# Shaping a minibinder against the transposase OrfA

The site on the bacterial transposase OrfA asks for several kinds of chemistry at once. It has a strand edge whose backbone needs hydrogen-bond partners, greasy patches on helices and a loop that need covering, and arginines and lysines close by. A binder has to bury the nonpolar surface without stranding the polar groups.

Target sequence: MKAKDVLKIMGITRSHLSRLVKQGKIGVTKQPNGYYVYNAEDVYNYVGRKRRNLNVIYARVSSNKQKADLARQIETLENFCLAQGIKIDQVFSDIASGINFDKRKQFFSLLDLIINGQVEKAFKIQNVKNSSALFR

The starting design is a 90-residue minibinder with one strand and three helices: QEEEEEEEEKGVRIFIVRPDNLVDLLLDIFADDIDDAPDEEERKILSFFQRYLKKYGKGNPKSILYYFQRFMKILKKVEERRRRMRKKKR

Here is the predicted structure of the unmutated complex.
């Protein structure tokens, strides 16, 4: 794979690609004509496949008083995945209300995995507060 | 009457995560937070970020991280302002 195609697929700068090669994350071969050919499998694995193996759960409740509800959300999601034949690799959960995002430590761990391309599927409960209140 | 809790119908939301739909996952998570907001100030802040993410969050996944970092700075300033108003001493 030529450098131009690698940079386009990965959406990175040339200097960043050079660092990935030095780190051994992207294989490269120098051809007799002096051009570099990058390992296509390494490029696709780094961009997408390296991370698309993880199936994850995210659940949140607003307070410690709702711990039983949090456990029930996770159990519902685990049972759904089991019935579908889906292995859950990681469960991320938080007890944090409103805009207290600094207390959502596991959400940011999940977000980091997603941005790095490590997550294939994410499962959450559709938050429907007593359905009668929502159908207005 | 049974001891069993008959739960109302619950939906499971499934995201097949791709570079082109990360924003949709985040918007779905924020929709829950907007619904749960305890006051109008929090609702407005969360709604602003939701609209901001819709408008500017498309494209490279790294740009989404940048927008989250900016949003976290705004939230920290709001939280500090609220704490300062409570902590007035002397």
């Amino acid at each position: 794979m030529k450098a131009k195609d690698v940079l386009k697929i990965m959406g990175i700068t040339r200097s960043h690609l050079s660092r990935l090669v030095k780190q051994g994350k992207i294989g490269v071969t120098k051809q007799p004509n002096g051009y570099y050919v990058y390992n296509a499998e390494d490029v696709y694995n780094y961009v997408g496949r390296k991370r698309r193996n993880l199936n994850v759960i995210y659940a949140r409740v607003s307070s410690n008083k709702q711990k039983a509800d949090l456990a029930r959300q996770i159990e519902t999601l685990e049972n759904f995945c089991l019935a579908q034949g889906i292995k859950i690799d990681q469960v991320f959960s938080d007890i944090a209300s409103g805009i207290n995002f600094d207390k959502r430590k596991q959400f940011f761990s999940l977000l980091d995995l997603i941005i790095n391309g490590q997550v294939e599927k994410a499962f959450k409960i559709q938050n429907v507060k007593n359905s009668s209140a929502l159908f207005r | 009457q049974e001891e069993e809790e008959e739960e109302e119908e619950k939906g499971v939301r499934i995201f097949i995560v791709r570079p082109d739909n990360l924003v949709d996952l985040l918007l779905d998570i924020f929709a829950d937070d907007i619904d749960d907001a305890p006051d109008e100030e929090e609702r407005k802040i969360l709604s602003f970020f939701q609209r901001y993410l819709k408008k500017y969050g498309k494209g490279n996944p790294k740009s989404i991280l940048y927008y989250f970092q900016r949003f976290m700075k705004i939230l920290k300033k709001v939280e500090e302002r609220r704490r300062r108003m409570r902590k007035k001493k002397r």

All structures and outcomes here come from model predictions, and none has been measured in an experiment. Each variant is made from, and compared with, the parent, meaning the best design so far. Mutated positions always belong to the binder.

## The helices and the loops around the strand

The first variant changes E to D at position 42 in helix 2, where the glutamate rests against target I99 and hydrogen-bonds to its backbone. The mutation is predicted to be tolerated, and the parent stays. The shorter aspartate keeps the contact but loses the hydrogen bond, which therefore seems dispensable here.

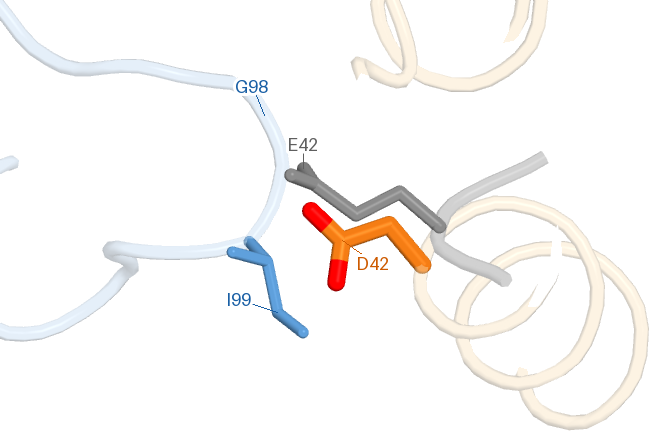
E to D at position 42 beside target G98 and I99, with the old side chain gray, the new one orange and target residues blue. Dashes in these pictures mark polar contacts in a single prediction; some don't hold up in repeat predictions, and the text doesn't count them.

Next come R to F at position 18, K to M at 62 and M to A at 72. Only the last affects an existing contact, as M72 in helix 3 lies against target F101 and F108. Predicted binding is essentially unchanged. A72 just grazes F101, F18 finds target R52, and M62 makes no lasting contact. Gains and losses may cancel.

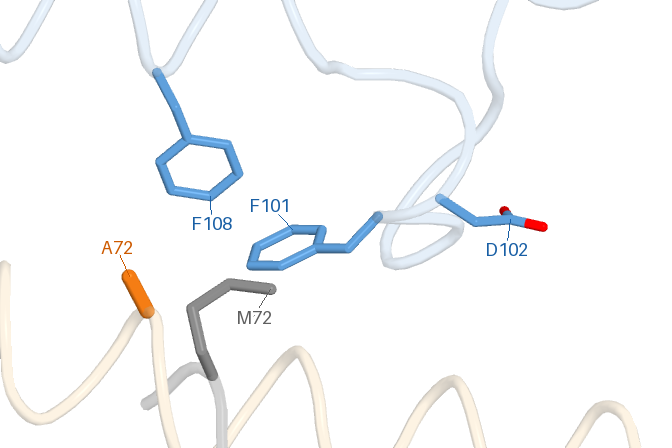
M to A at position 72, with target F101, D102 and F108.

Another variant combines K to R at position 10, D to A at 35 and L to F at 46. K10 has no regular partner, D35 brushes target K129, and L46 leans on target I99. The set is computed to be neutral. The binder shifts, and R10 forms a salt bridge with target D69 and touches I125, but A35 loses contact and F46 only skims target G98. A new salt bridge does not guarantee a net gain.

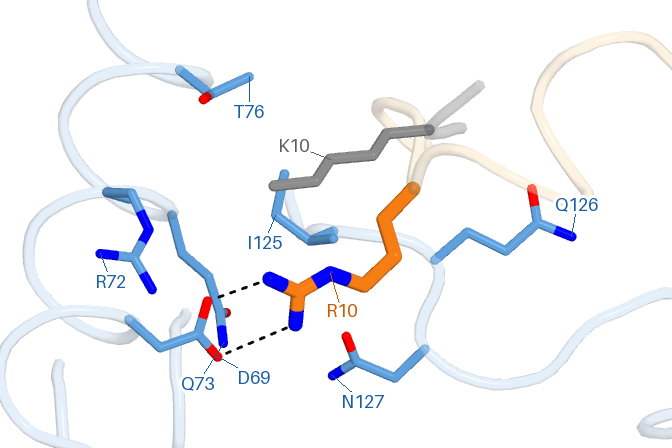
K to R at position 10, with target D69, R72, T76 and I125.

I to V at position 45 trims a helix 2 residue that has no consistent hold on the target. This variant is predicted to bind about as well as the parent. Valine makes no lasting contact either, which probably explains the indifference.

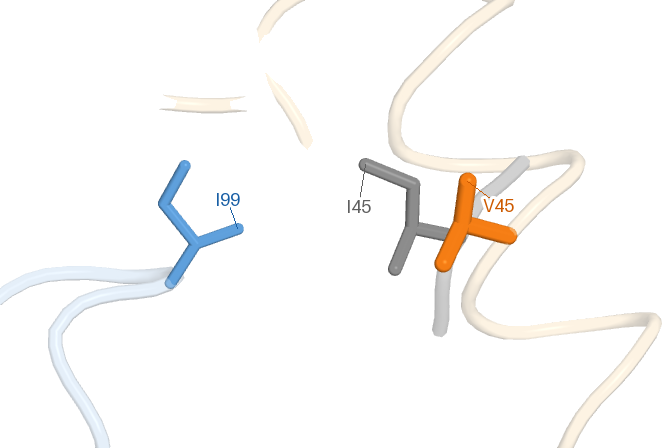
I to V at position 45, near target I99.

E to M at position 8 replaces an unengaged residue in the loop before the strand. The computed effect is negligible. Methionine only brushes target Q126, presumably burying too little surface to matter.

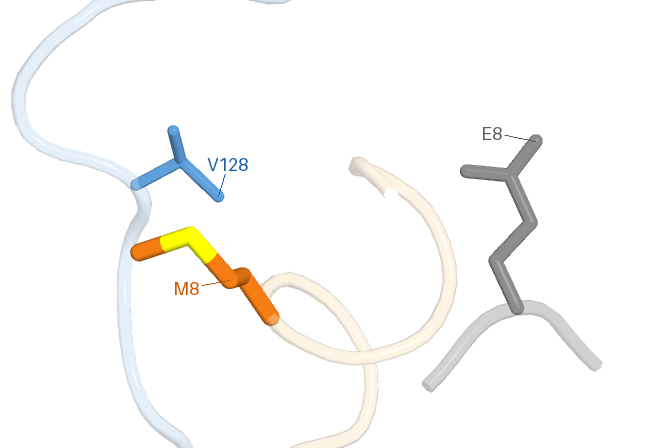
E to M at position 8 near target V128, with the old binder laid onto the new pose.

The next variant makes F to Y at position 15, D to A at 33 and K to Y at 62. In the parent, F15 pairs its backbone with target A122, D33 in helix 1 forms salt bridges with target R60 and R104, and K62 is free. Together the mutations are predicted to be tolerated. The binder repositions and its strand loosens, while A33 meets target I99 and F101 and Y62 meets I115. Nonpolar contact may compensate for the lost polar bonds.

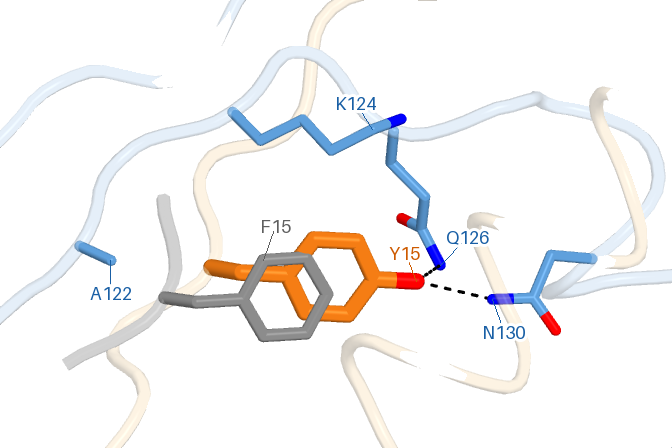
F to Y at position 15 with target A122, K124 and Q126, the old binder laid onto the new pose.

## Around the target's I99 and F101

F to M at position 71 removes a helix 3 ring that touches target F101. Predicted binding holds level. Methionine gives up that contact, and binder D36 gains a hydrogen bond to target S62. The ring seems to contribute little, perhaps because its neighbors also cover F101.

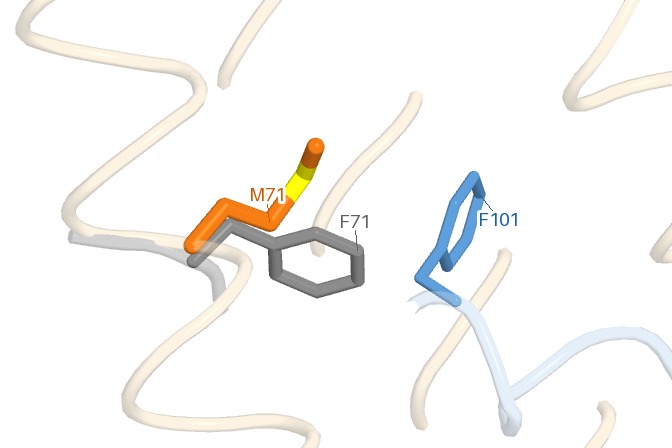
F to M at position 71, beside target F101.

L to F at position 46 now appears alone, replacing the leucine that lies on target I99. It is computed to be neither favorable nor unfavorable. The ring settles against target F101 instead, apparently trading one hydrophobic contact for another, and the starting design remains the parent.

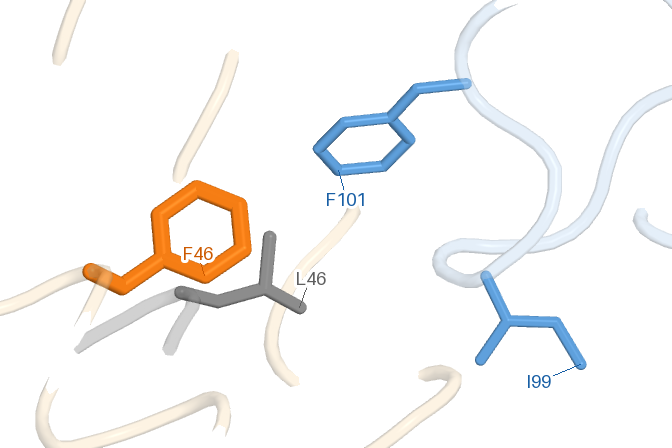
L to F at position 46, with target I99 and F101.

## The strand and the polar rim

One variant brings together E to R at position 6, K to Y at 10 and R to T at 13. E6 and K10 are unengaged loop residues, while R13 lies along target K124 and pairs with its backbone. This design is predicted to bind more tightly and becomes the parent. Y10 spreads across target R72, Q73, T76 and I125, T13 keeps the backbone bond, and R6 stays free. The tyrosine's new contact surface is a plausible cause, as is removing a positive charge beside K124, but neither is isolated.

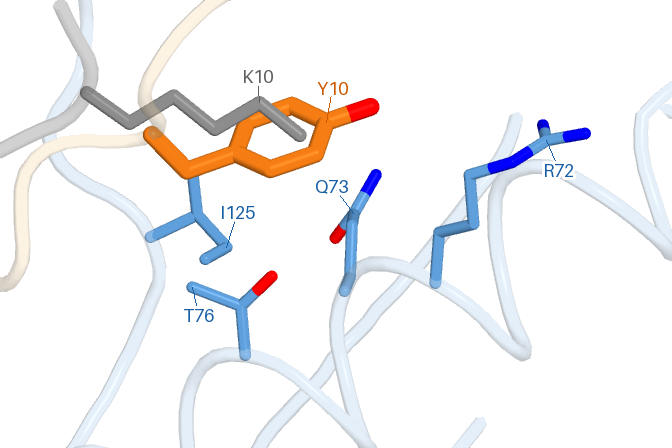
K to Y at position 10, with target R72, Q73, T76 and I125.

D to N at position 33 neutralizes the acid that bridges target R60 and R104. The mutation is predicted to destabilize the complex. Asparagine manages only a hydrogen bond to R104, the binder shifts, and other polar contacts lapse. Alanine passed here earlier, in different company, so the likely problem is losing the charge without enough compensation.

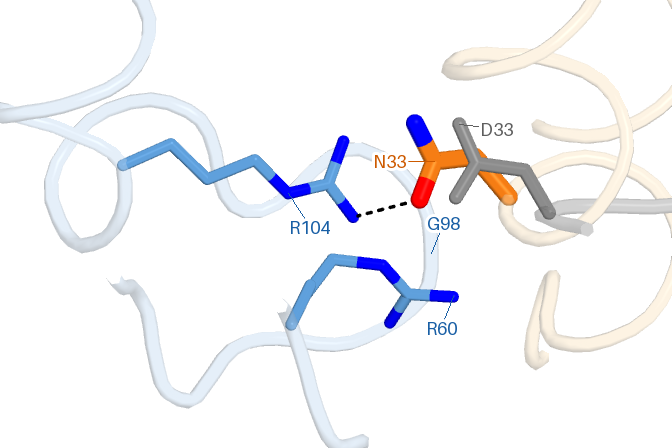
D to N at position 33, with target R60, G98 and R104.

E to T at position 42 replaces the glutamate resting on target I99. The variant is predicted to bind more weakly. Threonine still touches I99, and although binder D35 slips off target K129, the contacts explain little. Since aspartate was tolerated, negative charge may matter, or threonine's branched side chain may suit the helix poorly.

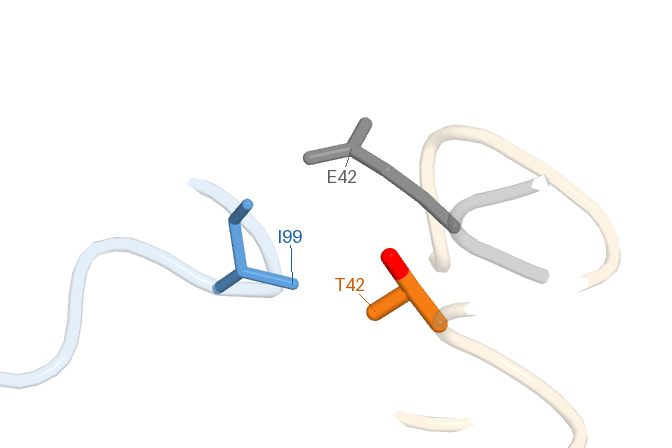
E to T at position 42, beside target I99.

The following variant has I to Q at position 16, D to E at 32 and E to V at 42. I16 in the strand touches target K121, D32 forms a salt bridge with target K124 and a hydrogen bond with N127, and E42 lies on I99. The combination is predicted to be severely damaging. No reliable bound arrangement emerges, so new contacts cannot be read and no one mutation can be blamed.

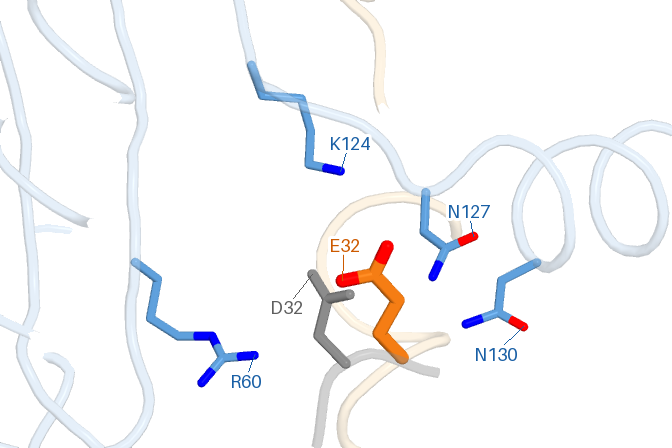
D to E at position 32, with target R60, K124 and N127.

D to Q at position 35 alters a helix 1 residue that now hydrogen-bonds to target N127 and forms a salt bridge with K129. It is predicted to be tolerated, leaving the parent in place. Glutamine keeps the bond to N127 and lets go of K129, while hydrophobic contacts appear elsewhere. This salt bridge looks optional.

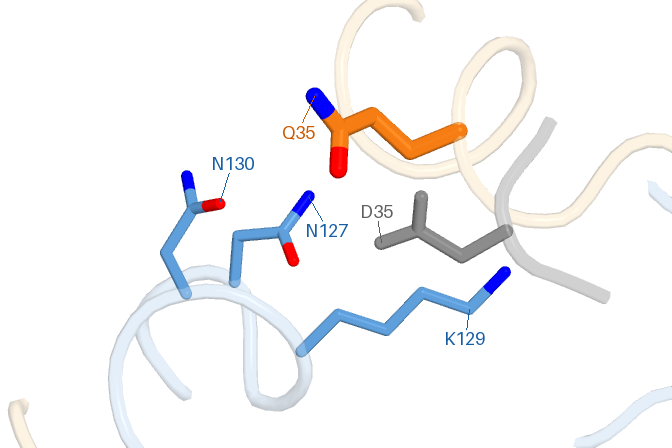
D to Q at position 35, with target N127 and K129.

## The hydrophobic face and the strand's ends

A further variant makes V to I at position 12, E to G at 42 and L to G at 65. V12 sits against target L77 and F80, E42 against I99, and L65 in helix 3 against L111 and I115. The result is computed to be unfavorable. The binder moves, and I12 keeps the valine's partners, but the glycines hardly reach I99 and I115. Glycine removes contact surface and tends to weaken helices, making those mutations the likelier culprits.

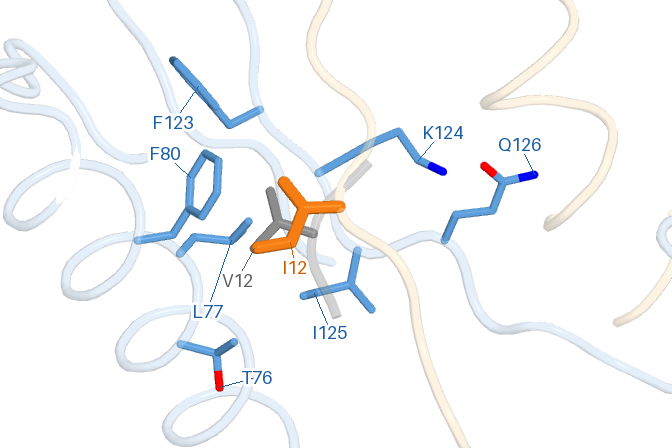
V to I at position 12, with target L77, F80 and F123.

F to Y at position 15 and D to N at 33 return, joined by L to V at 65. The old residues engage the target's A122 backbone, its R60 and R104, and its L111 and I115, respectively. This variant is predicted to bind worse. In a shifted complex, Y15 keeps the backbone bond and touches K124, N33 touches F101 and hydrogen-bonds to R104, and V65 loses L111. The asparagine, unfavorable alone, could account for the decline.

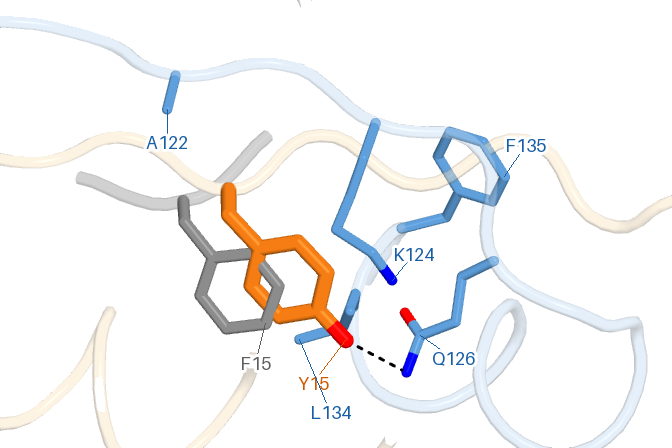
F to Y at position 15, with target A122, K124 and Q126.

M to F at position 72 puts a ring where methionine meets target F101 and F108. The mutation is predicted to stabilize the complex and is carried forward. F72 lies against F101, while binder L46 and F71 regain contact with target I99 and F101, respectively. A rigid aromatic side chain may organize this cluster better, although the earlier alanine variant suggests that bulk here is not essential.

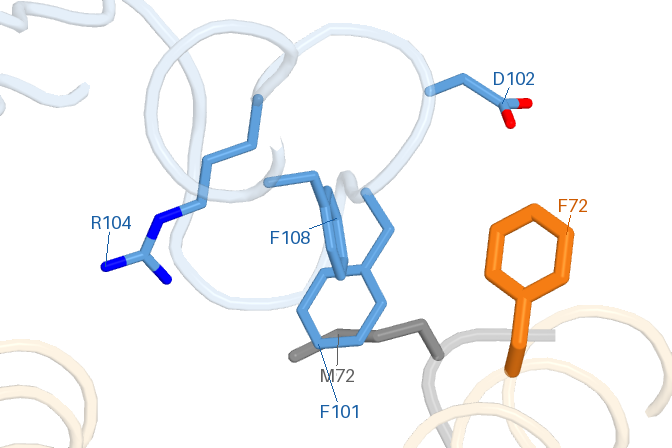
M to F at position 72, with target F101, D102 and F108.

G to L at position 11 adds a side chain just before the strand, where the glycine backbone bonds to target Q126. Binding is predicted to be weaker. Leucine keeps that bond and adds contact with Q126, so the contacts do not explain the loss. The backbone may need a shape that glycine adopts more easily.

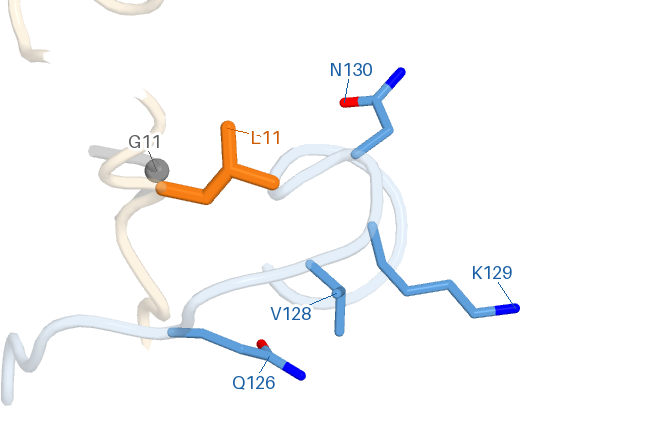
G to L at position 11, with target Q126, V128 and K129.

L to A at position 75 shrinks a helix 3 residue that touches target I99 and F101. This variant is predicted to bind far more tightly and becomes the parent. Alanine still reaches both residues. Binder L25 gains target I114 and A122, and binder E42 recovers its hydrogen bond to the I99 backbone, though binder F71 leaves F101. Leucine was probably crowding the loop, and a methyl group may let the surfaces settle together.

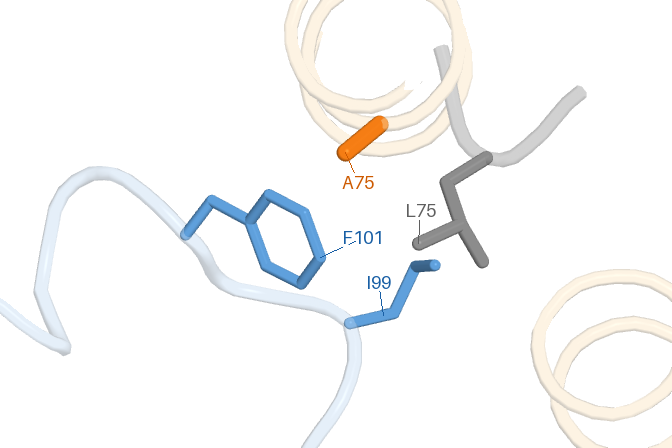
L to A at position 75, with target I99 and F101.

G to L at position 11 is then combined with V to M at 17 and F to S at 48. G11 bonds to the target's Q126 backbone, V17 touches target V119 and pairs with E120, and F48 in helix 2 has no regular target partner. The set is predicted to be damaging. L11 and M17 keep their backbone bonds and add contact with Q126 and I114, respectively, and S48 stays unengaged. However, the L25 contacts and the E42 hydrogen bond vanish. Leucine 11, already unfavorable alone, may be cause enough.

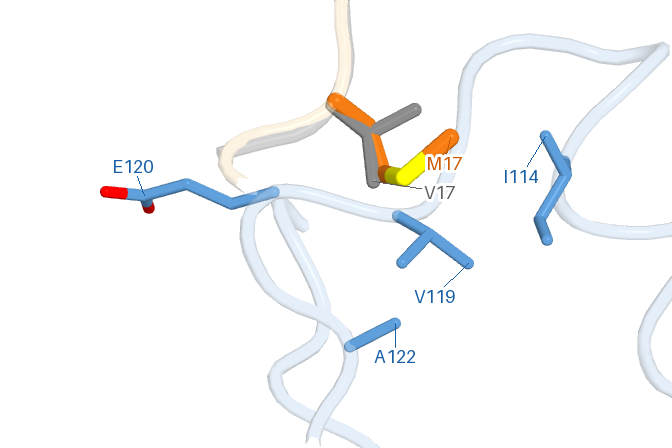
V to M at position 17, with target I114, V119 and E120.

## What the site asks of a binder

The best design carries R6, Y10, T13, F72 and A75, and is predicted to bind far better than the start: QEEEEREEEYGVTIFIVRPDNLVDLLLDIFADDIDDAPDEEERKILSFFQRYLKKYGKGNPKSILYYFQRFFKIAKKVEERRRRMRKKKR

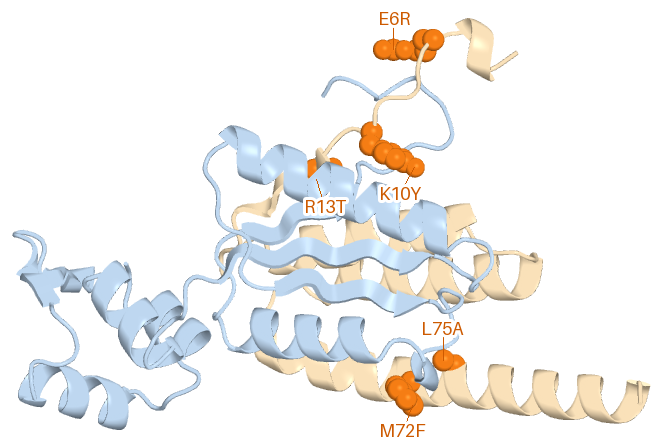
The whole final complex, with the target pale blue, the binder pale orange and side chains that differ from the start as orange spheres.

The predictions favor a binder whose positions 11, 13, 15 and 17 pair through the backbone with target Q126, K124, A122 and E120. Glycine suits position 11. Hydrophobic V12 and I14 cover target L77, F80 and F123, and tyrosine at 10, introduced only alongside other mutations, lies over target R72 and T76.

Binder L22, L25, L26, L65 and F68 provide nonpolar cover for target F107, L111, I114 and I115. Around the target's I99 and F101, size matters position by position: the predictions prefer an aromatic ring at 72 and, most strongly, a small alanine at 75. They also favor keeping acids at the rim, with binder D28 and D32 facing target K124, D33 facing R60 and R104, and glutamate or aspartate at 42. Binder positions 8, 35, 45, 46 and 71 accept the substitutions tried with little computed effect.

The predictions argue against leucine at 11, asparagine at 33 and threonine at 42. Less certainly, since these mutations come only in groups, they discourage shrinking L65, placing glycine in the contact helices, and changing 16, 32 and 42 together.